A binder for this site has to cover a chemically mixed surface, where arginines, a glutamate and polar amides lie among aromatic and aliphatic side chains on strands and loops. Burying the nonpolar groups is favorable in principle, but any polar group buried with them gives up water and needs a new partner. The target is a carboxypeptidase-like regulatory domain-containing protein from Aeoliella straminimaris, and the binder is a helical miniprotein of 93 residues. Every structure and binding outcome here is computed, not measured.

Target sequence: MNRPGFSRLAFSMAAALLLSGCSTSDPMAVVTGVVTVGTTPVGPCSVQFHPVGGGRPIATTTEGEGSYQIALPPGTYNVVVRPSVHLPEGWKEGDPVPDPPVAVPKDYTQATTTKLQVKVEQPQDFTKDLQM

Starting binder sequence: SLEELEKKVDDLAQEIVERIKEKGASKEELEKIKKLIKEFARGLPPEIGKHVIVMANQTDSALELLWDLQIVFDMVGRTERALNLLKKIEKVV

The two are predicted to dock like this:
Amino acid sequence: MNRPGFSRLAFSMAAALLLSGCSTSDPMAVVTGVVTVGTTPVGPCSVQFHPVGGGRPIATTTEGEGSYQIALPPGTYNVVVRPSVHLPEGWKEGDPVPDPPVAVPKDYTQATTTKLQVKVEQPQDFTKDLQM
Amino acid sequence: SLEELEKKVDDLAQEIVERIKEKGASKEELEKIKKLIKEFARGLPPEIGKHVIVMANQTDSALELLWDLQIVFDMVGRTERALNLLKKIEKVV
Repeated sequence: MNRPGFSRLAFSMAAALLLSGCSTSDPMAVVTGVVTVGTTPVGPCSVQFHPVGGGRPIATTTEGEGSYQIALPPGTYNVVVRPSVHLPEGWKEGDPVPDPPVAVPKDYTQATTTKLQVKVEQPQDFTKDLQM
Repeated sequence: SLEELEKKVDDLAQEIVERIKEKGASKEELEKIKKLIKEFARGLPPEIGKHVIVMANQTDSALELLWDLQIVFDMVGRTERALNLLKKIEKVV
């Protein structure tokens, strides 16, 4: 029996999101960090990086301990966090959806109200924790 | 069909963008875009589509749903559709 498992789901979601955010010709910073509400990690969740001044948002996901990784060109980004949940094996539309383990304050779930921001000054890797 | 669904999305996104310029999307428009996103998600591989369905149900902002859909279009290789949707979104933000 194939395990639908955490690792296969996380791999598919993470790979797809990272590819949608990259232009192969631009210099990039790999940004890593942990997403928290207070001191509590938020995971799994979607993390969207909306460029200030317009342009294409770039997204990634966190794993269960709230860690994220994304490649970003230089720029300033408003950061949107959308909670997601681990859907049990065999979940079908109409089945109950588990509550997220950590509630995300609503203002951080919208690009127009979020106070989270990441500034990428140089195409140089760095760590940025995102605390709500 | 997929083409028909994408056209319905394009038309609804245009309606929502025009209304956001004036007052914001109605509850009816919000439910319409959620329904279309979920119809699109049902045509995706199940391990992707189930998460898109849950995400659509959890979002109460039409503008945020359009951004979510733009990201999904990018993820599944519908890049031209994603760019067209982004252009509509940028007219109101």

In the starting model, the binder's helix 4 lies against target Gln48, His50, Arg56, Arg82, Gln110 and Ala111, while helix 3 meets target Leu87, Trp91, Glu93 and Val97. Each mutant is built from, and compared with, the best design so far, called the incumbent.

The binder bearing E64Y is predicted to stick to the target far worse than the incumbent. Glu64, on helix 4, forms a salt bridge with target Arg82, rests against Gln110 and Ala111, and hydrogen-bonds to the Ala111 backbone. The mutant cannot be placed reliably, possibly because a bulky ring does not fit this polar niche.

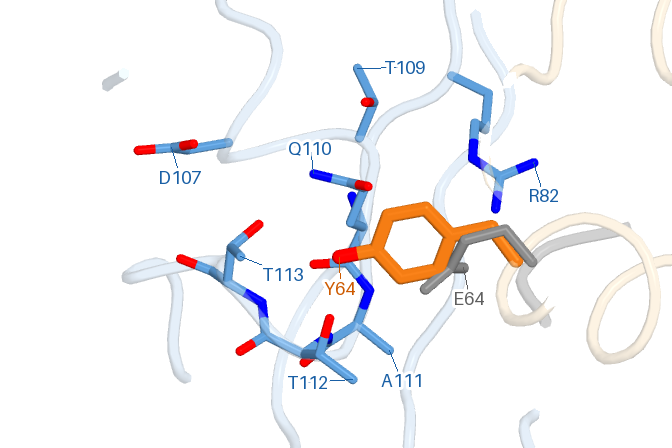
E64Y overlaid on the earlier pose near target Arg82, Gln110 and Ala111, with the old side chain gray, the new one orange and target residues blue. Dashes in these pictures mark polar contacts in a single prediction; the description keeps to bonds found in a majority of the models.

For T59S/D60K, predicted affinity falls sharply. In the loop before helix 4, binder Thr59 hydrogen-bonds to target Arg82, while Asp60 has no lasting contact. No dependable pose emerges. Added positive charge near Arg82 may be unfavorable, but the two mutations cannot be separated.

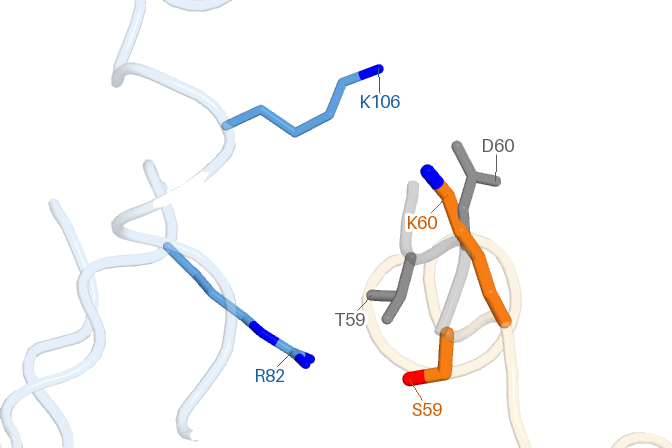
T59S/D60K with target Arg82 and Lys106.

The computed outcome for K38Q/M75Y is positive for binding. On helix 2, Lys38 only grazes target Glu93, and Gln38 makes no consistent contact. On helix 4, Met75 brushes target Ala16 and Ser20, whereas Tyr75 packs against Leu9, Ser12 and Met13. The pose shifts, bringing binder Val54 to target Ser84 and Val85 and away from Trp91. The ring may bury more surface, though neither mutation is tested alone. This mutant becomes the incumbent.

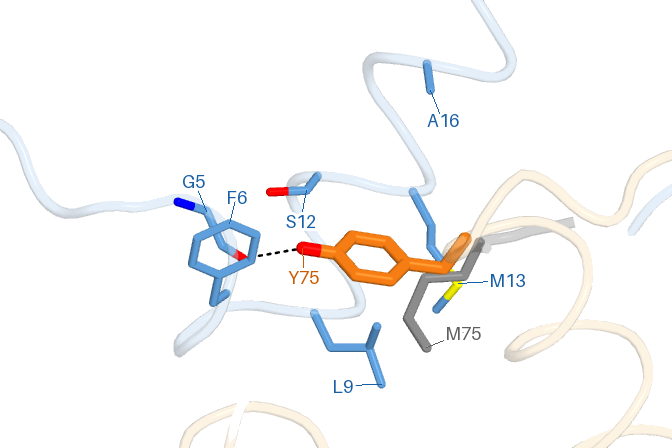
M75Y with target Leu9, Ser12, Met13 and Ala16.

With R42K/L86W, the binder is expected to hold the target less well. Arg42, on helix 2, forms a salt bridge with target Glu93, which Lys42 scarcely reaches. On helix 5, Trp86 trades the contact of Leu86 with target Pro57 for packing and a backbone hydrogen bond at Gly55, while binder Glu90 loses its own bond to that backbone. Either mutation could be responsible.

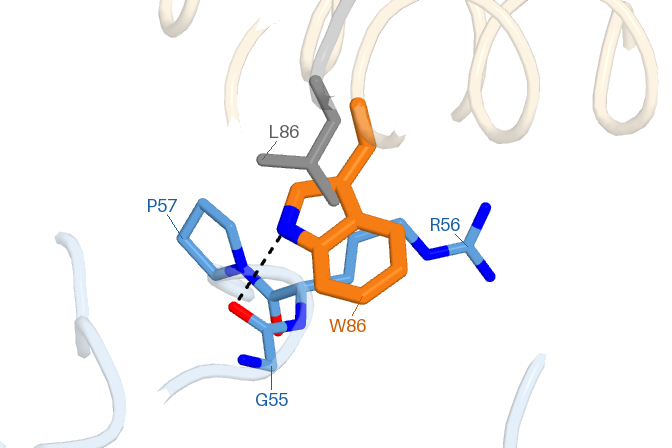
L86W with target Gly55, Arg56 and Pro57.

Modelled affinity is greatly diminished for N57R/E64L. On helix 3, Arg57 exchanges the contact of Asn57 with target Val97 for a salt bridge to Glu93, and the pose moves. Leu64 only skims its surroundings and cannot reproduce the hydrogen bond to the target Ala111 backbone, a plausible cost that the pairing leaves unproven.

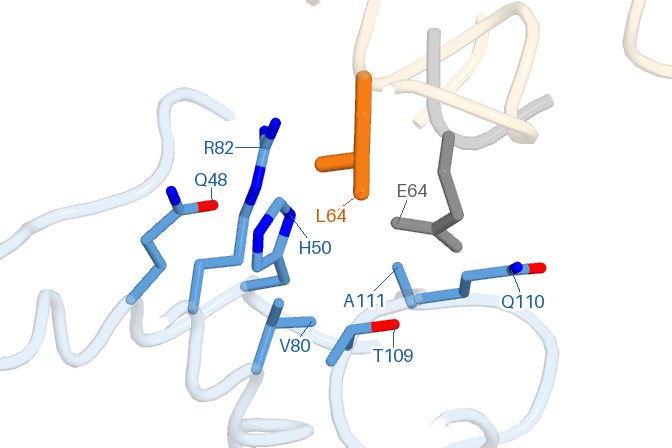
E64L with target Gln48, Arg82, Gln110 and Ala111.

Q58I/E64N computes as strongly negative for binding. Gln58, on helix 3, had been lying against target Pro100, and Glu64 against Gln110 and the Ala111 backbone. The mutant has no trustworthy pose. Asparagine may be too short to reach that backbone, although Ile58 could also contribute.

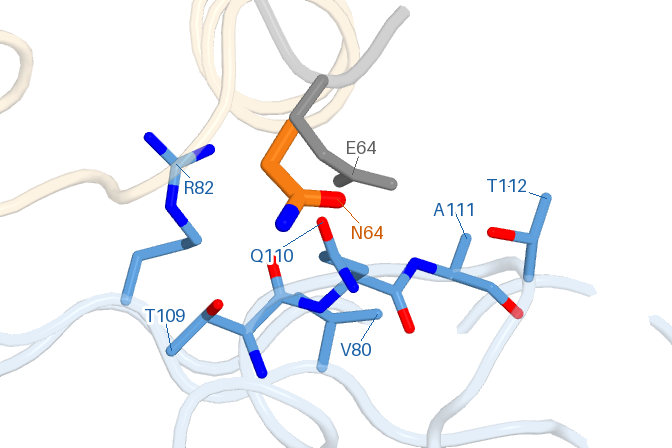
E64N overlaid on the earlier pose, with target Arg82, Gln110 and Ala111.

The D74E mutant is predicted to bind far more weakly than the incumbent. Asp74, on helix 4, forms a salt bridge with target Arg56. Glu74 keeps it and adds packing, and other contacts appear nearby, so the contacts do not explain the loss. Conserving charge is evidently no guarantee.

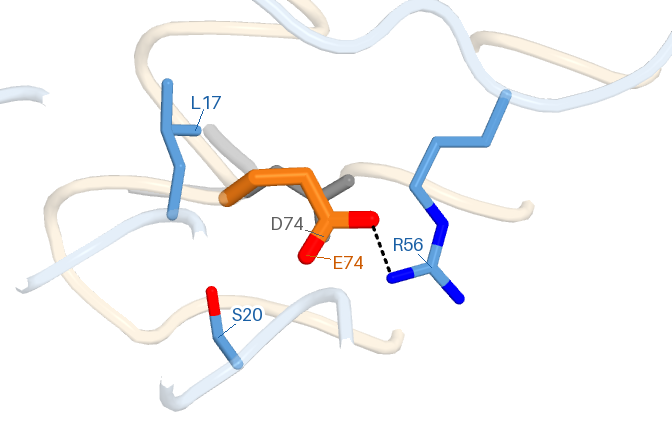
D74E with target Leu17, Ser20 and Arg56.

With W67Y, predicted affinity is about unchanged. Trp67, on helix 4, sits against target His50 and Ala111, and Tyr67 keeps both while also reaching Pro57. Either aromatic ring seems able to cover this patch. The incumbent, with Trp67, stays.

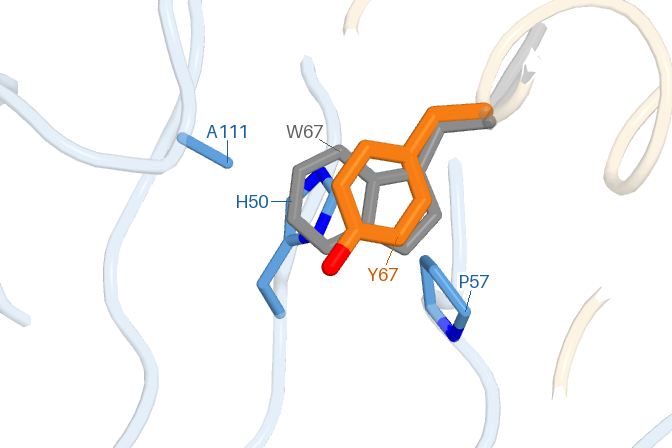
W67Y with target His50, Pro57 and Ala111.

The computed result for E64H/D74W is heavily negative for binding. Rings replace the acids that engage the target's Ala111 backbone and Arg56, and the binder finds no reliable placement. Tryptophan cannot form a salt bridge and histidine has a different reach from glutamate, so both may contribute.

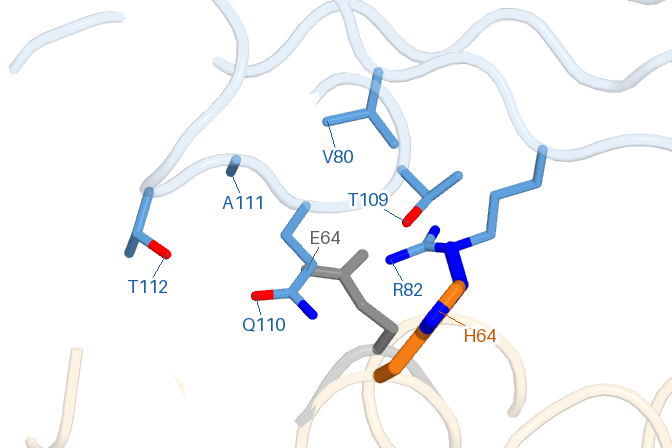
E64H with target Arg82, Gln110 and Ala111.

The binder carrying H51Q/E64Q is predicted to stick better than the incumbent. On helix 3, His51 hardly meets target Ser84, whereas Gln51 hydrogen-bonds to the Val85 backbone. Gln64 keeps the contacts with target Gln110 and Ala111 and adds a hydrogen bond to Gln48, plausibly because it has glutamate's length and can both donate and accept. In the shifted pose, binder Gln58 bonds to target Arg82 and the Pro83 backbone. The credit cannot be divided, and both mutations carry forward.

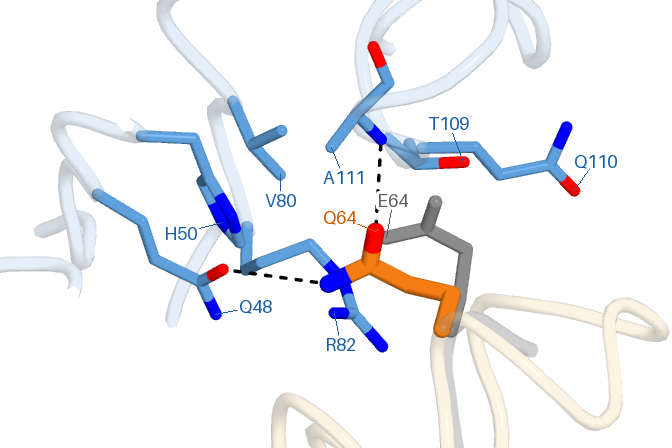
E64Q with target Gln48, Arg82, Gln110 and Ala111.

Predicted affinity declines with I71Y. Ile71, on helix 4, rests on target Gln48 and Pro57, but Tyr71 instead meets Phe6, Met13 and Ala59. Binder Trp67 and Gln70 also lose contact with target Thr112 and Pro57, respectively. The ring is probably too large for the space isoleucine fills.

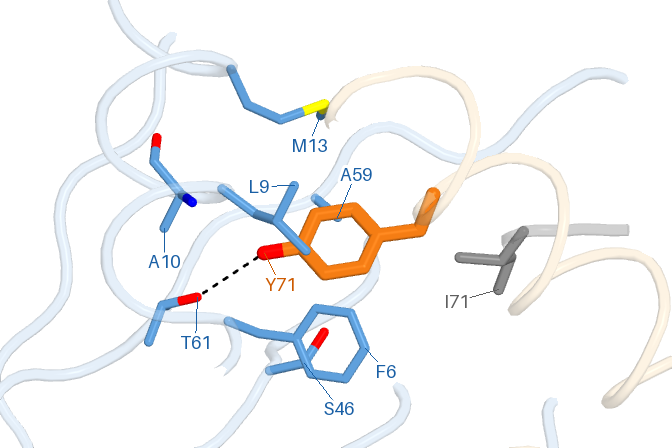
I71Y with target Phe6, Met13 and Ala59.

L63I/I71K, both on helix 4, computes as very unfavorable for binding. Leu63 only brushes target Thr112, while Ile71 supplies the packing against Gln48 and Pro57. No credible pose results. Burying a lysine charge there is the likelier problem, but it is not isolated.

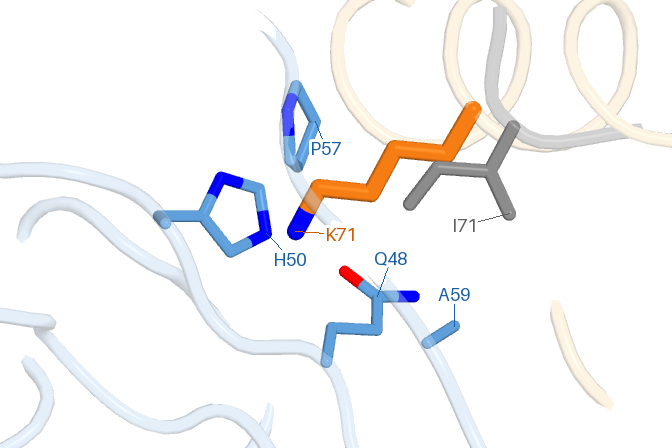
I71K overlaid on the earlier pose, with target Gln48, His50, Pro57 and Ala59.

The S61L mutant is expected to bind much less well than the incumbent. Ser61, in the loop before helix 4, fits against target Gln110, whereas Leu61 makes only glancing contact with Gln110 and Thr112. The pose shifts, and binder Gln58 loses its hydrogen bond to target Arg82. This loop position may need a small or polar side chain.

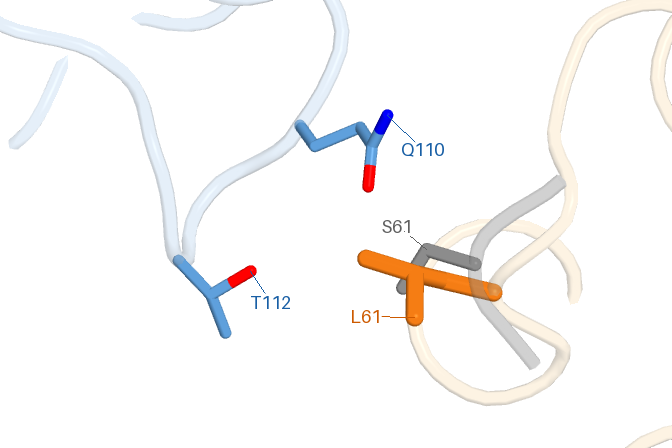
S61L with target Gln110 and Thr112.

Modelled affinity improves with R42V. The salt bridge from Arg42 to target Glu93 disappears, and Val42 has no persistent contact. The binder resettles, with Val54 on target Trp91, Gln70 on target Arg56 and Ile71 on target Ala59, while giving up some contacts at Arg82, Val85 and Leu87. The gain appears indirect, perhaps because a short side chain permits a better overall fit. This mutant is the new incumbent.

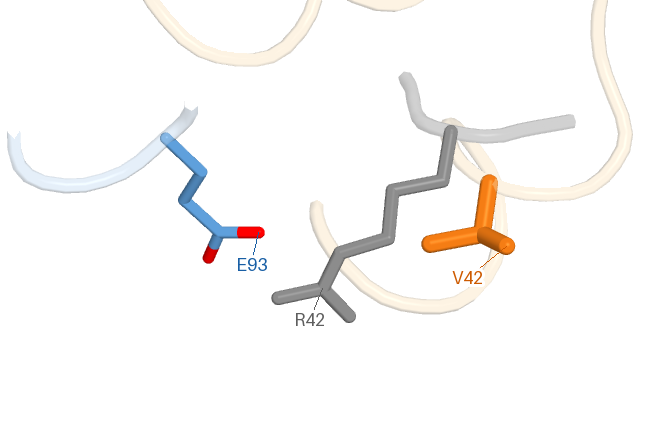
R42V with target Glu93.

The computed outcome for E47N is essentially flat for binding. Glu47, on helix 3, has no regular partner. Asn47 touches target Phe6, and binder Asp10 gains a salt bridge to target Arg56, without a clear net benefit. Glu47 is kept.

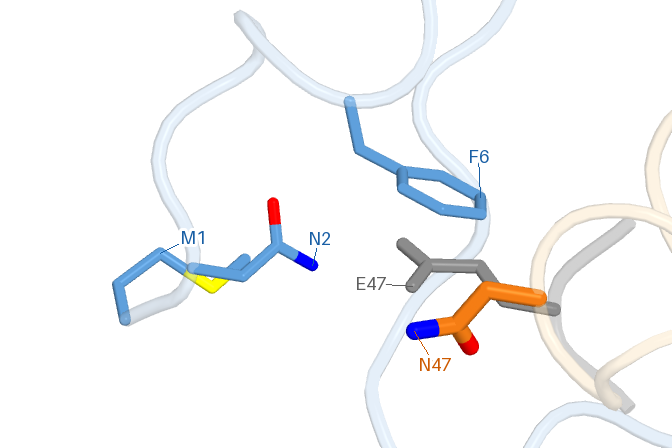
E47N with target Met1, Asn2 and Phe6.

The binder bearing E47R is predicted to stick less well than the incumbent. Neither side chain engages the target consistently, but the pose changes. Binder Lys50 loses its hydrogen bond to the target Trp91 backbone, and binder Val54 leaves that residue too. The added positive charge may act indirectly, since removing the acid alone was tolerated.

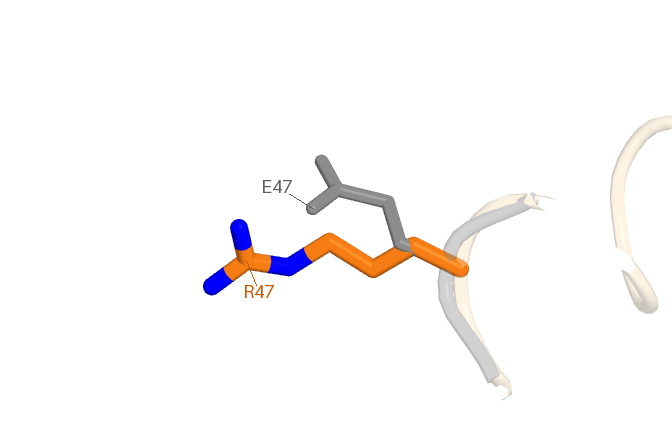
E47R, with the old binder laid onto the new pose and no target residue near enough to draw.

Predicted affinity drops steeply for D68N/D74A. On helix 4, Asp68 hydrogen-bonds to target Gln48 and pairs with Arg82, while Asp74 pairs with Arg56. With both charges removed, the mutant cannot be positioned with confidence. The salt bridges probably help anchor the helix, though their separate contributions are unknown.

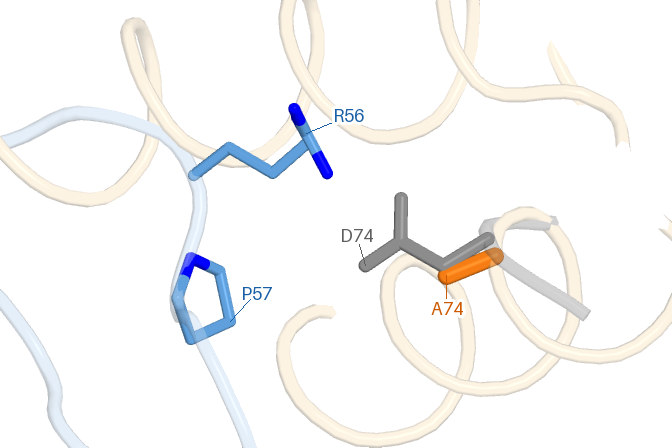
D74A overlaid on the earlier pose, with target Arg56 and Pro57.

Q64N/Y75R computes as strongly negative for binding. Asn64 loses the hydrogen bonds of Gln64 to target Gln48 and the Ala111 backbone, and binder Gln58 loses its bond to target Arg82. Tyr75 has no stable contact by this stage, nor does Arg75. This points to the shortened amide, without excluding an effect of the new charge.

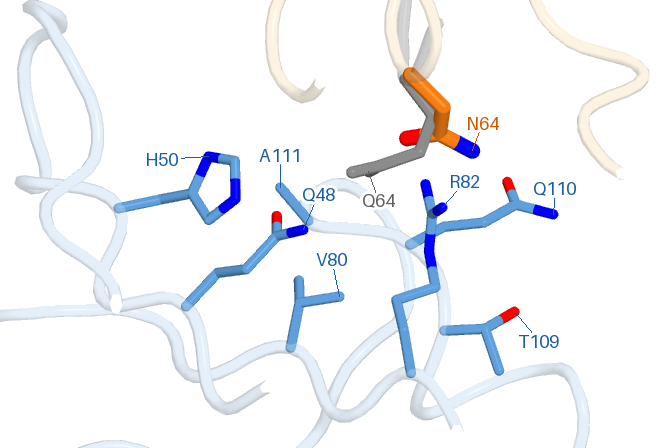
Q64N with target Gln48, Arg82, Gln110 and Ala111.

The K50M mutant is expected to bind more weakly than the incumbent. Lys50, on helix 3, lies against target Trp91 and hydrogen-bonds to its backbone. Met50 spreads over target Leu87, Trp91 and Val97 but lacks the donor, and binder Ile53 leaves target Glu93. The wider nonpolar contact apparently fails to compensate.

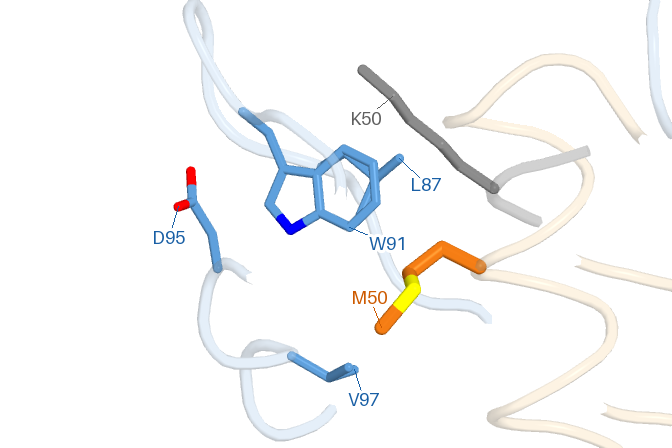
K50M with target Leu87, Trp91, Asp95 and Val97.

The best design overall carries K38Q/R42V/H51Q/E64Q/M75Y. It is predicted to bind far better than the starting design, and its interface is modelled with confidence.

Final binder sequence: SLEELEKKVDDLAQEIVERIKEKGASKEELEKIKKLIQEFAVGLPPEIGKQVIVMANQTDSALQLLWDLQIVFDYVGRTERALNLLKKIEKVV

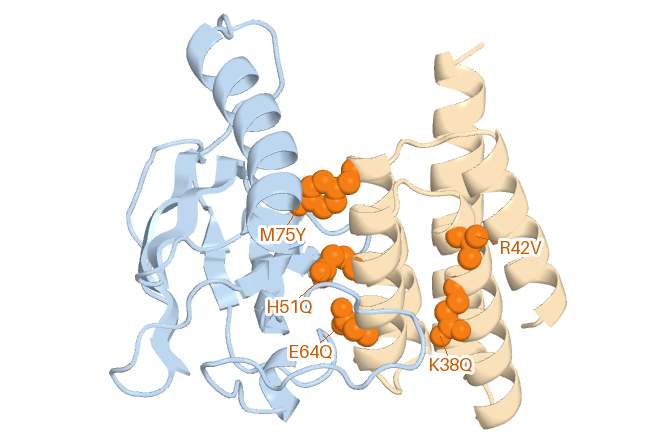
The final complex, with the target pale blue, the binder pale orange and side chains that differ from the start as orange spheres.

The predictions favor an interface carried by the binder's helices 3 and 4. On helix 4, they favor glutamine at position 64, long enough to link target Gln48 and the Ala111 backbone, and aspartates at 68 and 74 facing target Arg82 and Arg56. Between these polar anchors, position 67 takes tryptophan or tyrosine against target His50 and Pro57, and position 71 suits a compact aliphatic residue such as isoleucine. On helix 3, Lys50 supplies packing and a hydrogen bond at target Trp91, Val54 covers target Leu87, Trp91 and Val97, and Gln58 bonds to target Arg82, although neither of the latter two is varied alone. Valine is preferred to arginine at 42, and serine to leucine at 61.

The predictions disfavor tyrosine at 64 or 71, glutamate at 74, arginine at 47 and methionine at 50. Shorter or nonpolar residues at 64, lysine at 71 and removal of both aspartates also fare badly, though only in paired mutations. Extra contacts alone are a poor guide on this target, where the models tend to favor side chains whose length and polarity preserve the surrounding fit.